# Reshaping a nanobody against a mycothiol-dependent enzyme

A tryptophan at the end of a helix stood out in the site on this target, a mycothiol-dependent enzyme of the maleylpyruvate isomerase family from Actinomycetota. Every structure and binding outcome here was computed, not measured.

Target sequence: MPGRRQTRPPLVLPRTEVLEGIESSLTRFVGLVDSLSEQEWTAPTRCEGWQVRDVAGHVAGLFADVAVGRMRGQGLPEVTARQAAERHDRTPAEVAGELARAGRLCLRVLDGYDDDAWAARAPGGFPGPLRRAVLVLWYELYLHADDVRHALRRSSEHGPGLRASVVHVAETLGLWGWGPATLKLTDLEELPIRGGGPEVTGEPLDFLLTATGRRAPELMGLDKNVNVYREVVS

Starting nanobody: QVQLQESGGGLVQPGGSLRLSCIASGRTSGILKMGWFRQVPGKERTFVSGIFWRSGSTYYVNSVKGRFTISRDRAKNTVYLQMNSLKPEDTAVYYCAALAGSFFLIYWGQGTQVTVSS

This is the structural model for those sequences.
């Protein structure tokens, strides 16, 4: 019937899965950062102008801000730059320790919200429903861990964090009018965007990197409108 | 935060034209895309047109292609929607939207009513 009221997101991950995934990804990121040498800590990354320490500092700052209820402006360049700059001269152990502490506080607070709150508007002026706001935290942990691994010439990890990140990006694309399309990515369930359409095949990490401006869209046969993060203008 | 303020809505006859404007303020350096959505009472808000902020590349839903033109003036932090050949089915509240920052969250304006009636 024409005129259906709701456009469904491609997939809504269960609240418990997201919280458990954040806890696991947080532990892994803390361990990664805590293990870094000075050379590794100051290595440049694919995040233009940022060293590994700036990426890690941003992630720690994000969780520290959220832990104290500083929700406004998160994700905007002025806020992310402040987060990184404030921690630029700290050691890997100091940043890892801060992230571990702030992450535990965030998870404790988030565990206090039920499914109705999860579907409702996020508190503290964060735009959108709480479920998207929380999913962003998992996406940030996964993608920035991969930025660090890339900088250190280490292998990417595949698993629940990658899946969650693809789900987040696919929803954003649909909300912003990209598609219709059906993602048929290796070892993931099919993800219909705007009800499904022409198939997009390939590796989920390639898609995530493409949609976040880290990989050229033509390598997957996609147009530049798939980029939801930063438009590359060369 | 990004704040958005629309203007330019109103009442127009079928076949007429309107130009919507939307000024972005606040922390605007992180804007990736701006666009227009519309909502008819009792239905969900739907995408109409978008523009990549830096390059100016545009895209439209099929029902408005050829009739609507999105543009932007980066110096004024303003996006425009030129709506020509308006039809009664274009009647809706039109919302300006910004996709901004690394979190891919959508910031919304308050909306401006467009009414196309004979």

Numbering runs sequentially along each chain, without an antibody scheme. The tryptophan, target W176, was surrounded by binder side chains from the framework and all three binding loops (CDRs). CDR3 also lay against the target loop around G75 and the neighboring helices, while CDR2 faced target residues K224 to E231. Each candidate was made from the working design, meaning the best one so far.

## A100R/L105T

The A100R/L105T candidate seemed, in the prediction, to bind less strongly than the starting design. In CDR3, arginine leaned on target L76, which alanine had only grazed. Threonine kept leucine's contact with target P127 but lost F126. Giving up that hydrophobic contact may have hurt, although neither substitution was tested alone.

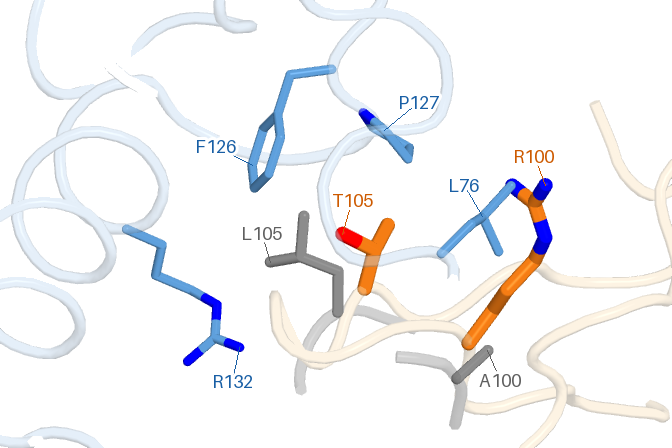
A100R/L105T near target L76, F126 and P127, with old side chains in gray, new ones in orange and target residues in blue. In every panel, a dashed line is a polar contact in that particular model; the text goes by what most predictions agree on, which may be fewer bonds.

## G101N/S102V

The thing to know about G101N/S102V is that it greatly weakened the predicted interaction. In CDR3, S102 had hydrogen-bonded to the backbone of target G75 through both its own backbone and its hydroxyl. Both new residues rested against G75, but those bonds were gone. Valine's backbone bond to target Y229 was apparently no replacement, though losing the flexible glycine may also have mattered.

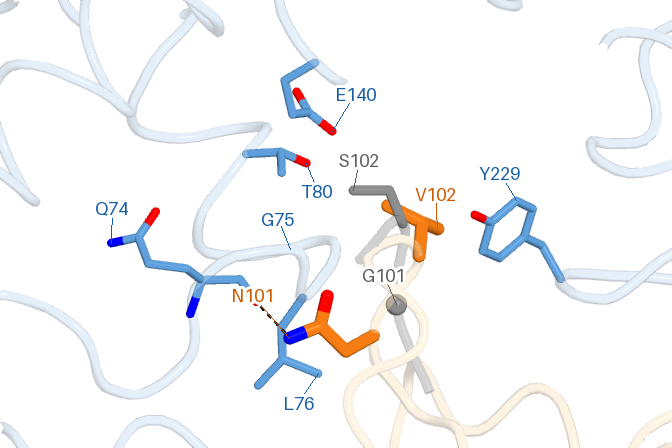
G101N/S102V with target Q74, G75, L76 and Y229.

## A98Y

With A98Y, the modelled binder appeared to hold the target less tightly. Tyrosine at this CDR3 position only brushed target W176, as alanine had. Meanwhile, binder R27 left target L76, and binder S29 lost its hydrogen bond to target E78, suggesting that the ring disturbed CDR1.

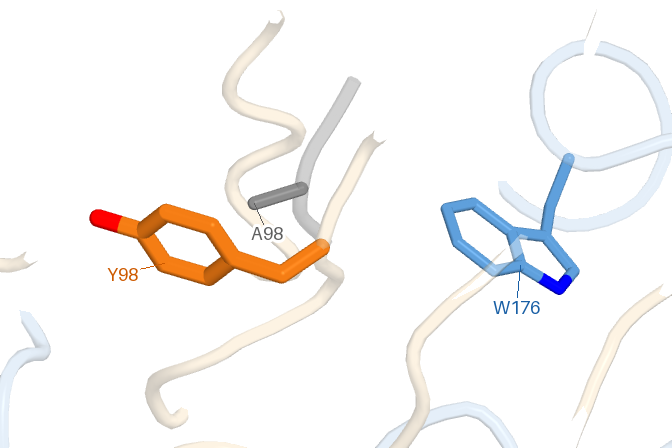
A98Y beside target W176.

## G35L

G35L against the working design gave a large predicted advantage to the working design. This CDR1 glycine had made marginal contact with target W176. The leucine candidate could not be placed reliably, so no contacts explain the result; there may have been no room for a side chain.

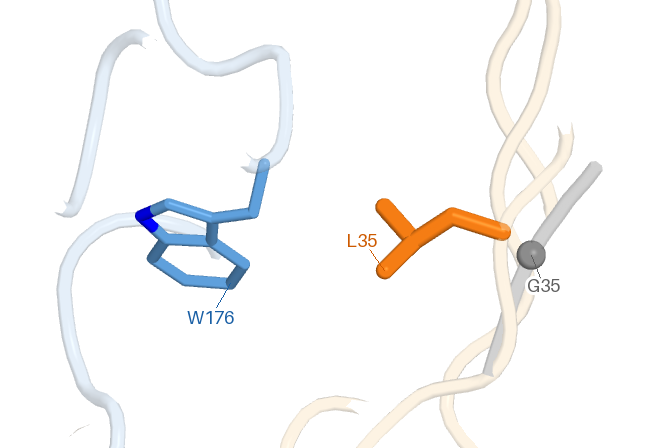
The G35L position and target W176.

## Y59I/F103L

Y59I/F103L led to a large gain in predicted affinity and became the working design. In CDR2, isoleucine gave up tyrosine's hydrogen bond to target W176, stayed against N225 and reached G177. Nearby, binder S57 gained a hydrogen bond to N225.

In CDR3, leucine kept phenylalanine's contacts with target Q74, G75, V136 and E140, while shedding L62, F126 and a backbone bond to H168. Smaller aliphatic side chains may have fitted more comfortably than the rings, but the credit could not be divided between them.

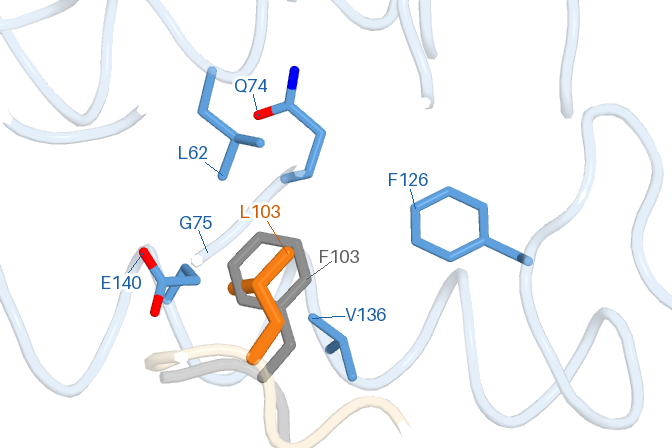
F103L among target L62, Q74, G75, F126, V136 and E140.

## F52W/I59Y

It seemed that F52W/I59Y would bind less strongly than the working design, as modelled. In CDR2, F52 had touched target N225 and E231; tryptophan hydrogen-bonded to N225 and added N227 and R230. The restored tyrosine lost target G177, and binder S57 switched its hydrogen bond from N225 to K224. Either substitution could have been responsible, despite tryptophan's wider reach.

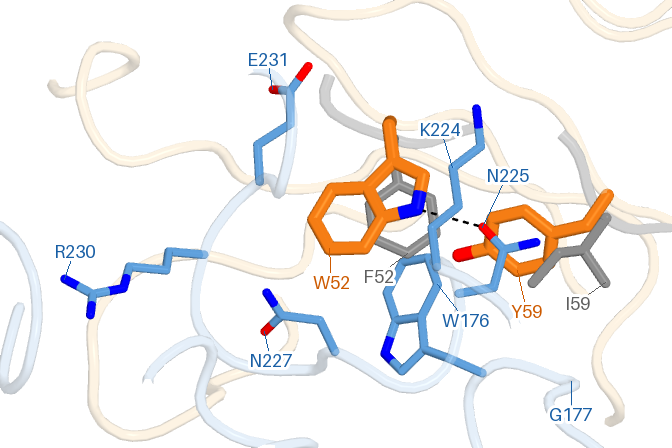
F52W/I59Y with target G177, N225, N227, R230 and E231.

## S29L/G101A

The main point about S29L/G101A is that it sharply weakened the computed interaction. Leucine in CDR1 stayed peripheral, like serine, skimming target L76 and P77. In CDR3, glycine had only grazed target Y229, whereas alanine pressed against it and bonded to it through the backbone. Binder S102 lost its own Y229 contact and its backbone-to-backbone bond with target G75, hinting at a displaced loop.

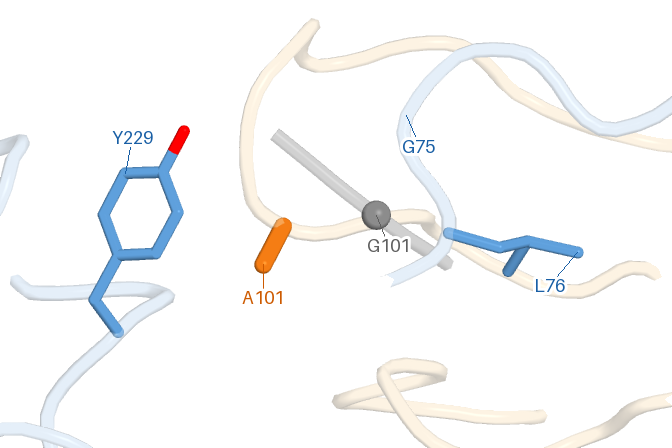
G101A, from the S29L/G101A candidate, with target G75, L76 and Y229.

## G101A

With G101A alone, the binder was predicted to hold on far less tightly. Alanine again engaged target Y229, and binder L99 lost target T172. One added methyl group was thus enough for a large setback without S29L. The loop probably depended on glycine's small size or unusual backbone freedom, which would also fit the asparagine result.

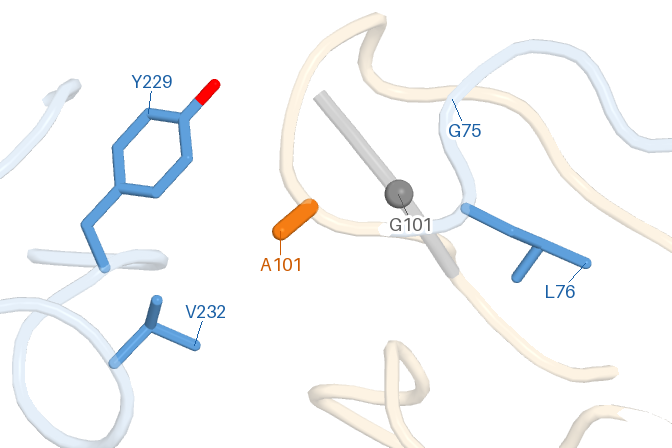
G101A near target G75, L76, Y229 and V232.

## A100D/S102G

Between A100D/S102G and the working design, predicted binding heavily favored the working design. No dependable arrangement of the complex emerged, leaving the cause uncertain. Glycine removed the hydroxyl that had bonded to target G75, and aspartate put a charge where alanine had sat near hydrophobic target L76.

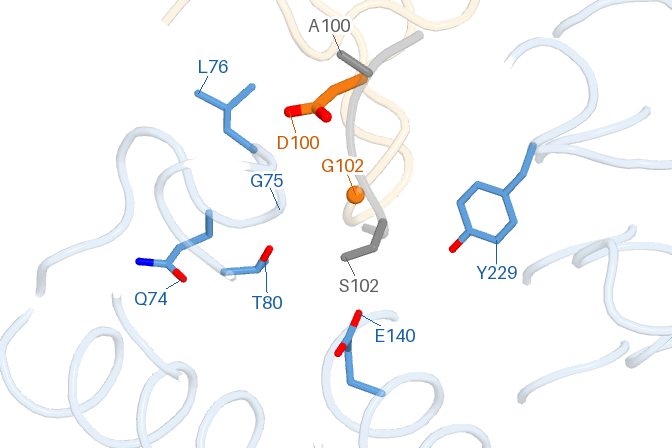
The A100D/S102G positions with target G75, L76 and Y229.

## L103P

L103P brought a loss of predicted affinity. Proline left leucine's partners, target Q74, G75, V136 and E140, for Y139 and V228. Its binder neighbors each lost a hydrogen bond, S102 to target G75 and F104 to target R132. In this sequence, proline's rigid ring apparently bent CDR3 away from its former seat.

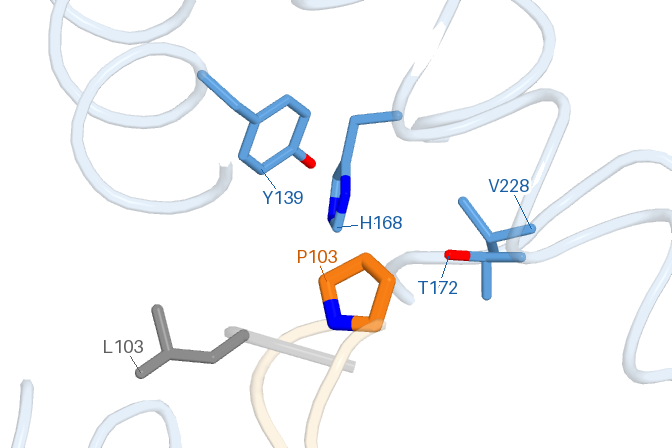
L103P with target Y139, H168, T172 and V228, the old binder laid onto the new pose.

## A100P/L103P

The A100P/L103P candidate seemed, by prediction, to bind about as strongly as the working design, which was retained. The binder shifted: P100 settled against target L76, closer than alanine had, while P103 kept target V136 and E140 and added Y229. Since L103P alone had lost ground, A100P appeared to compensate, perhaps by resetting the loop's shape. A substitution's effect can depend on its neighbors.

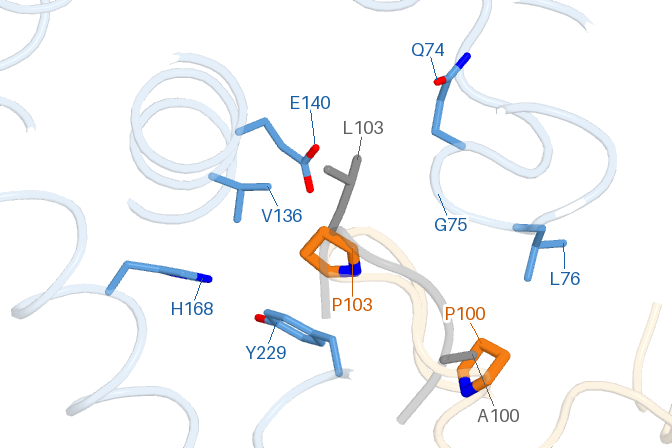
A100P/L103P with target L76, V136, E140 and Y229.

## A97I/L99F

What mattered about A97I/L99F was that it severely weakened the modelled interaction. Both original CDR3 residues had lain against target W176, and L99 also against T172. The candidate yielded no trustworthy pose, so crowding around the tryptophan by two larger side chains was only a plausible explanation.

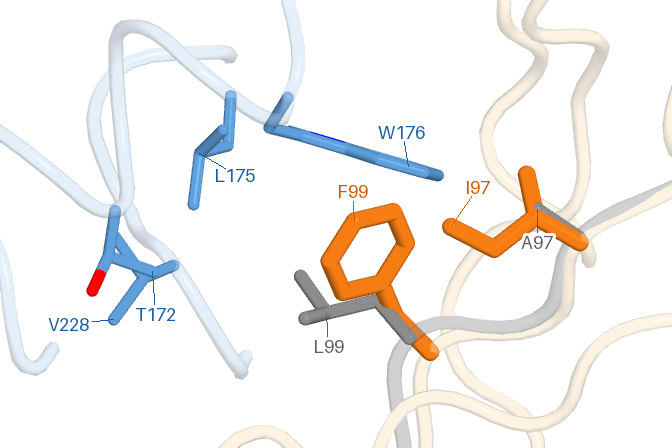
The A97I/L99F positions with target T172, L175 and W176.

## F52Y

With F52Y, the binder was expected to grip the target less tightly. Tyrosine hydrogen-bonded to the backbone of target N225 and touched R230, but lost phenylalanine's contact with E231. Binder S55 also lost its hydrogen bond to E231. A new salt bridge from binder R54 to that glutamate apparently did not repay the rearrangement.

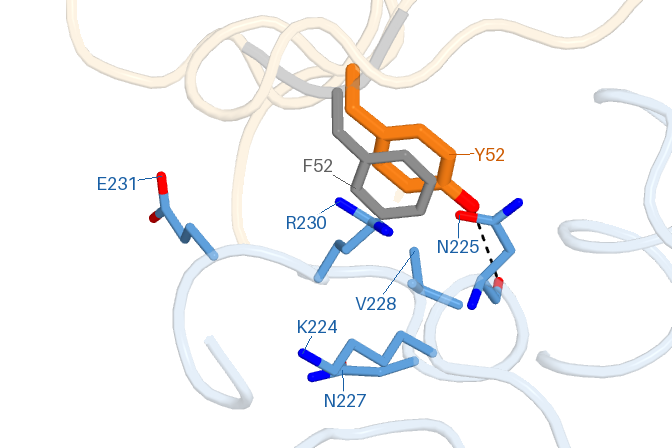
F52Y beside target N225, R230 and E231.

## A100W

Setting A100W against the working design left the working design far ahead in predicted binding. Tryptophan reached target G73 and L76, where alanine had offered little. Elsewhere, binder R27 lost target E78, and binder F52 and S55 both lost E231. Unlike compact proline, the bulky ring may have gained local contact by unsettling distant parts of the interface.

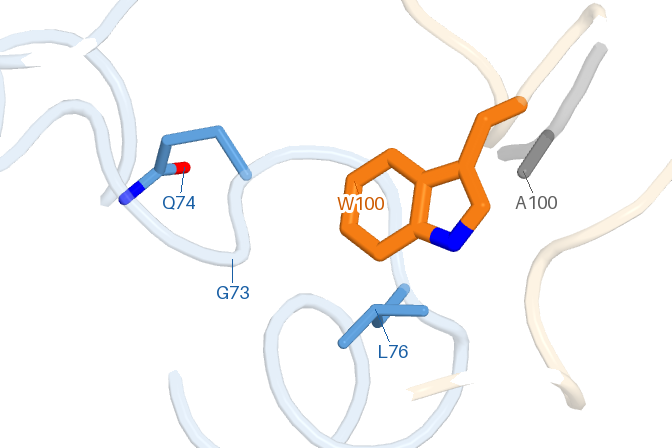
A100W with target G73, Q74 and L76.

## S57V/T58Q

S57V/T58Q produced a drop in predicted affinity. In CDR2, valine could not supply serine's hydrogen bond to target N225, and glutamine found no consistent partner where threonine had brushed that residue. The missing bond was the likelier cause, although the substitutions were not separated.

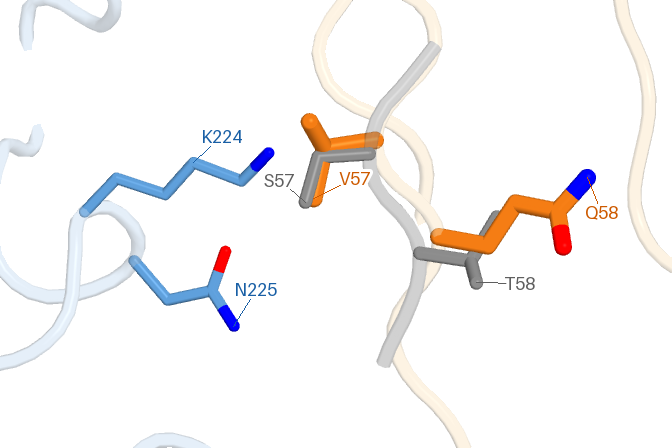
S57V/T58Q near target K224 and N225.

## F52R

The F52R candidate seemed, as computed, to bind more strongly than the working design, and replaced it. Arginine kept phenylalanine's contact with target N225, hydrogen-bonded to the backbone of N227 and formed a salt bridge with E231. Binder I59 also gained target W178. A flexible, positively charged side chain probably suited this polar loop and its glutamate better than the aromatic rings did.

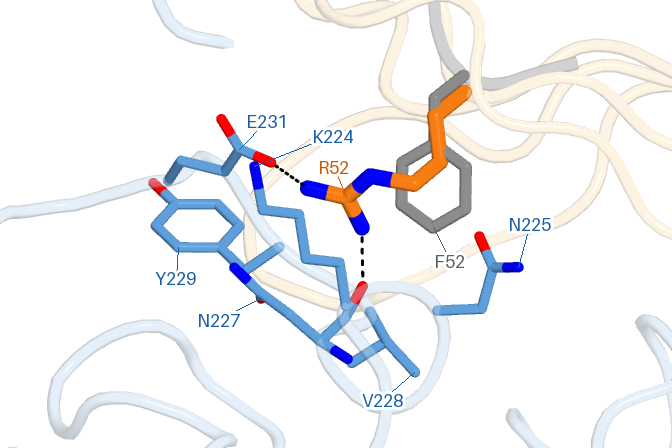
F52R with target N225, N227 and E231.

## The design carrying F52R/Y59I/F103L

The best design overall combined F52R/Y59I/F103L. It was predicted to bind far more strongly than the starting nanobody, and its interface was modelled with confidence.

Final nanobody: QVQLQESGGGLVQPGGSLRLSCIASGRTSGILKMGWFRQVPGKERTFVSGIRWRSGSTIYVNSVKGRFTISRDRAKNTVYLQMNSLKPEDTAVYYCAALAGSLFLIYWGQGTQVTVSS

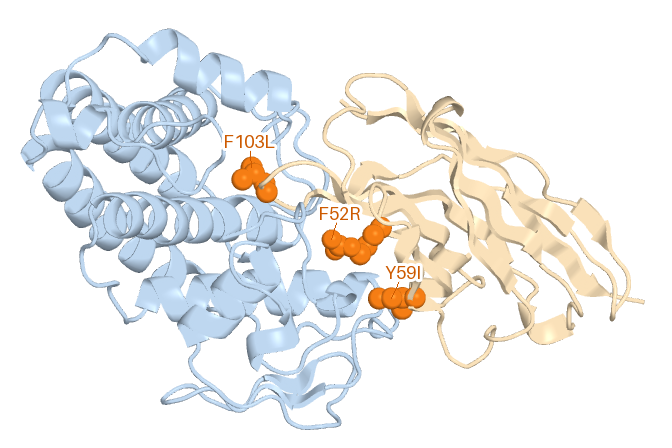
The whole final complex, with the target in pale blue, the binder in pale orange and the F52R/Y59I/F103L side chains as orange spheres.

## What this target wants from a binder

The predictions favored a largely hydrophobic cradle for target W176, built from binder K33, F37, F47, A97, L99 and I106. In CDR3, they favored glycine at 101 and a serine at 102 bonded to target G75. Nonpolar side chains followed: L103 against target V136 and E140, F104 against Y139 and Y229, and L105 against F126 and P127. Several of these positions, including 104, were never varied, so their roles rested on contacts alone.

In CDR2, the predictions favored arginine at 52 for target E231, a small hydrogen-bonding residue at 57 for N225, and isoleucine at 59 against G177 and W178. The gain from I59 and L103 was seen only as a pair.

They argued against adding bulk near target W176 at binder positions 35, 98, or 97 and 99 together, and against any side chain at 101, tryptophan at 100, tyrosine at 52 or a lone proline at 103. Pairs that replaced S102 or placed a charge at 100 also fared poorly. Extra contacts alone were a poor guide: the favored design matched the target's polar loop while preserving the tryptophan cradle and the bonds to G75.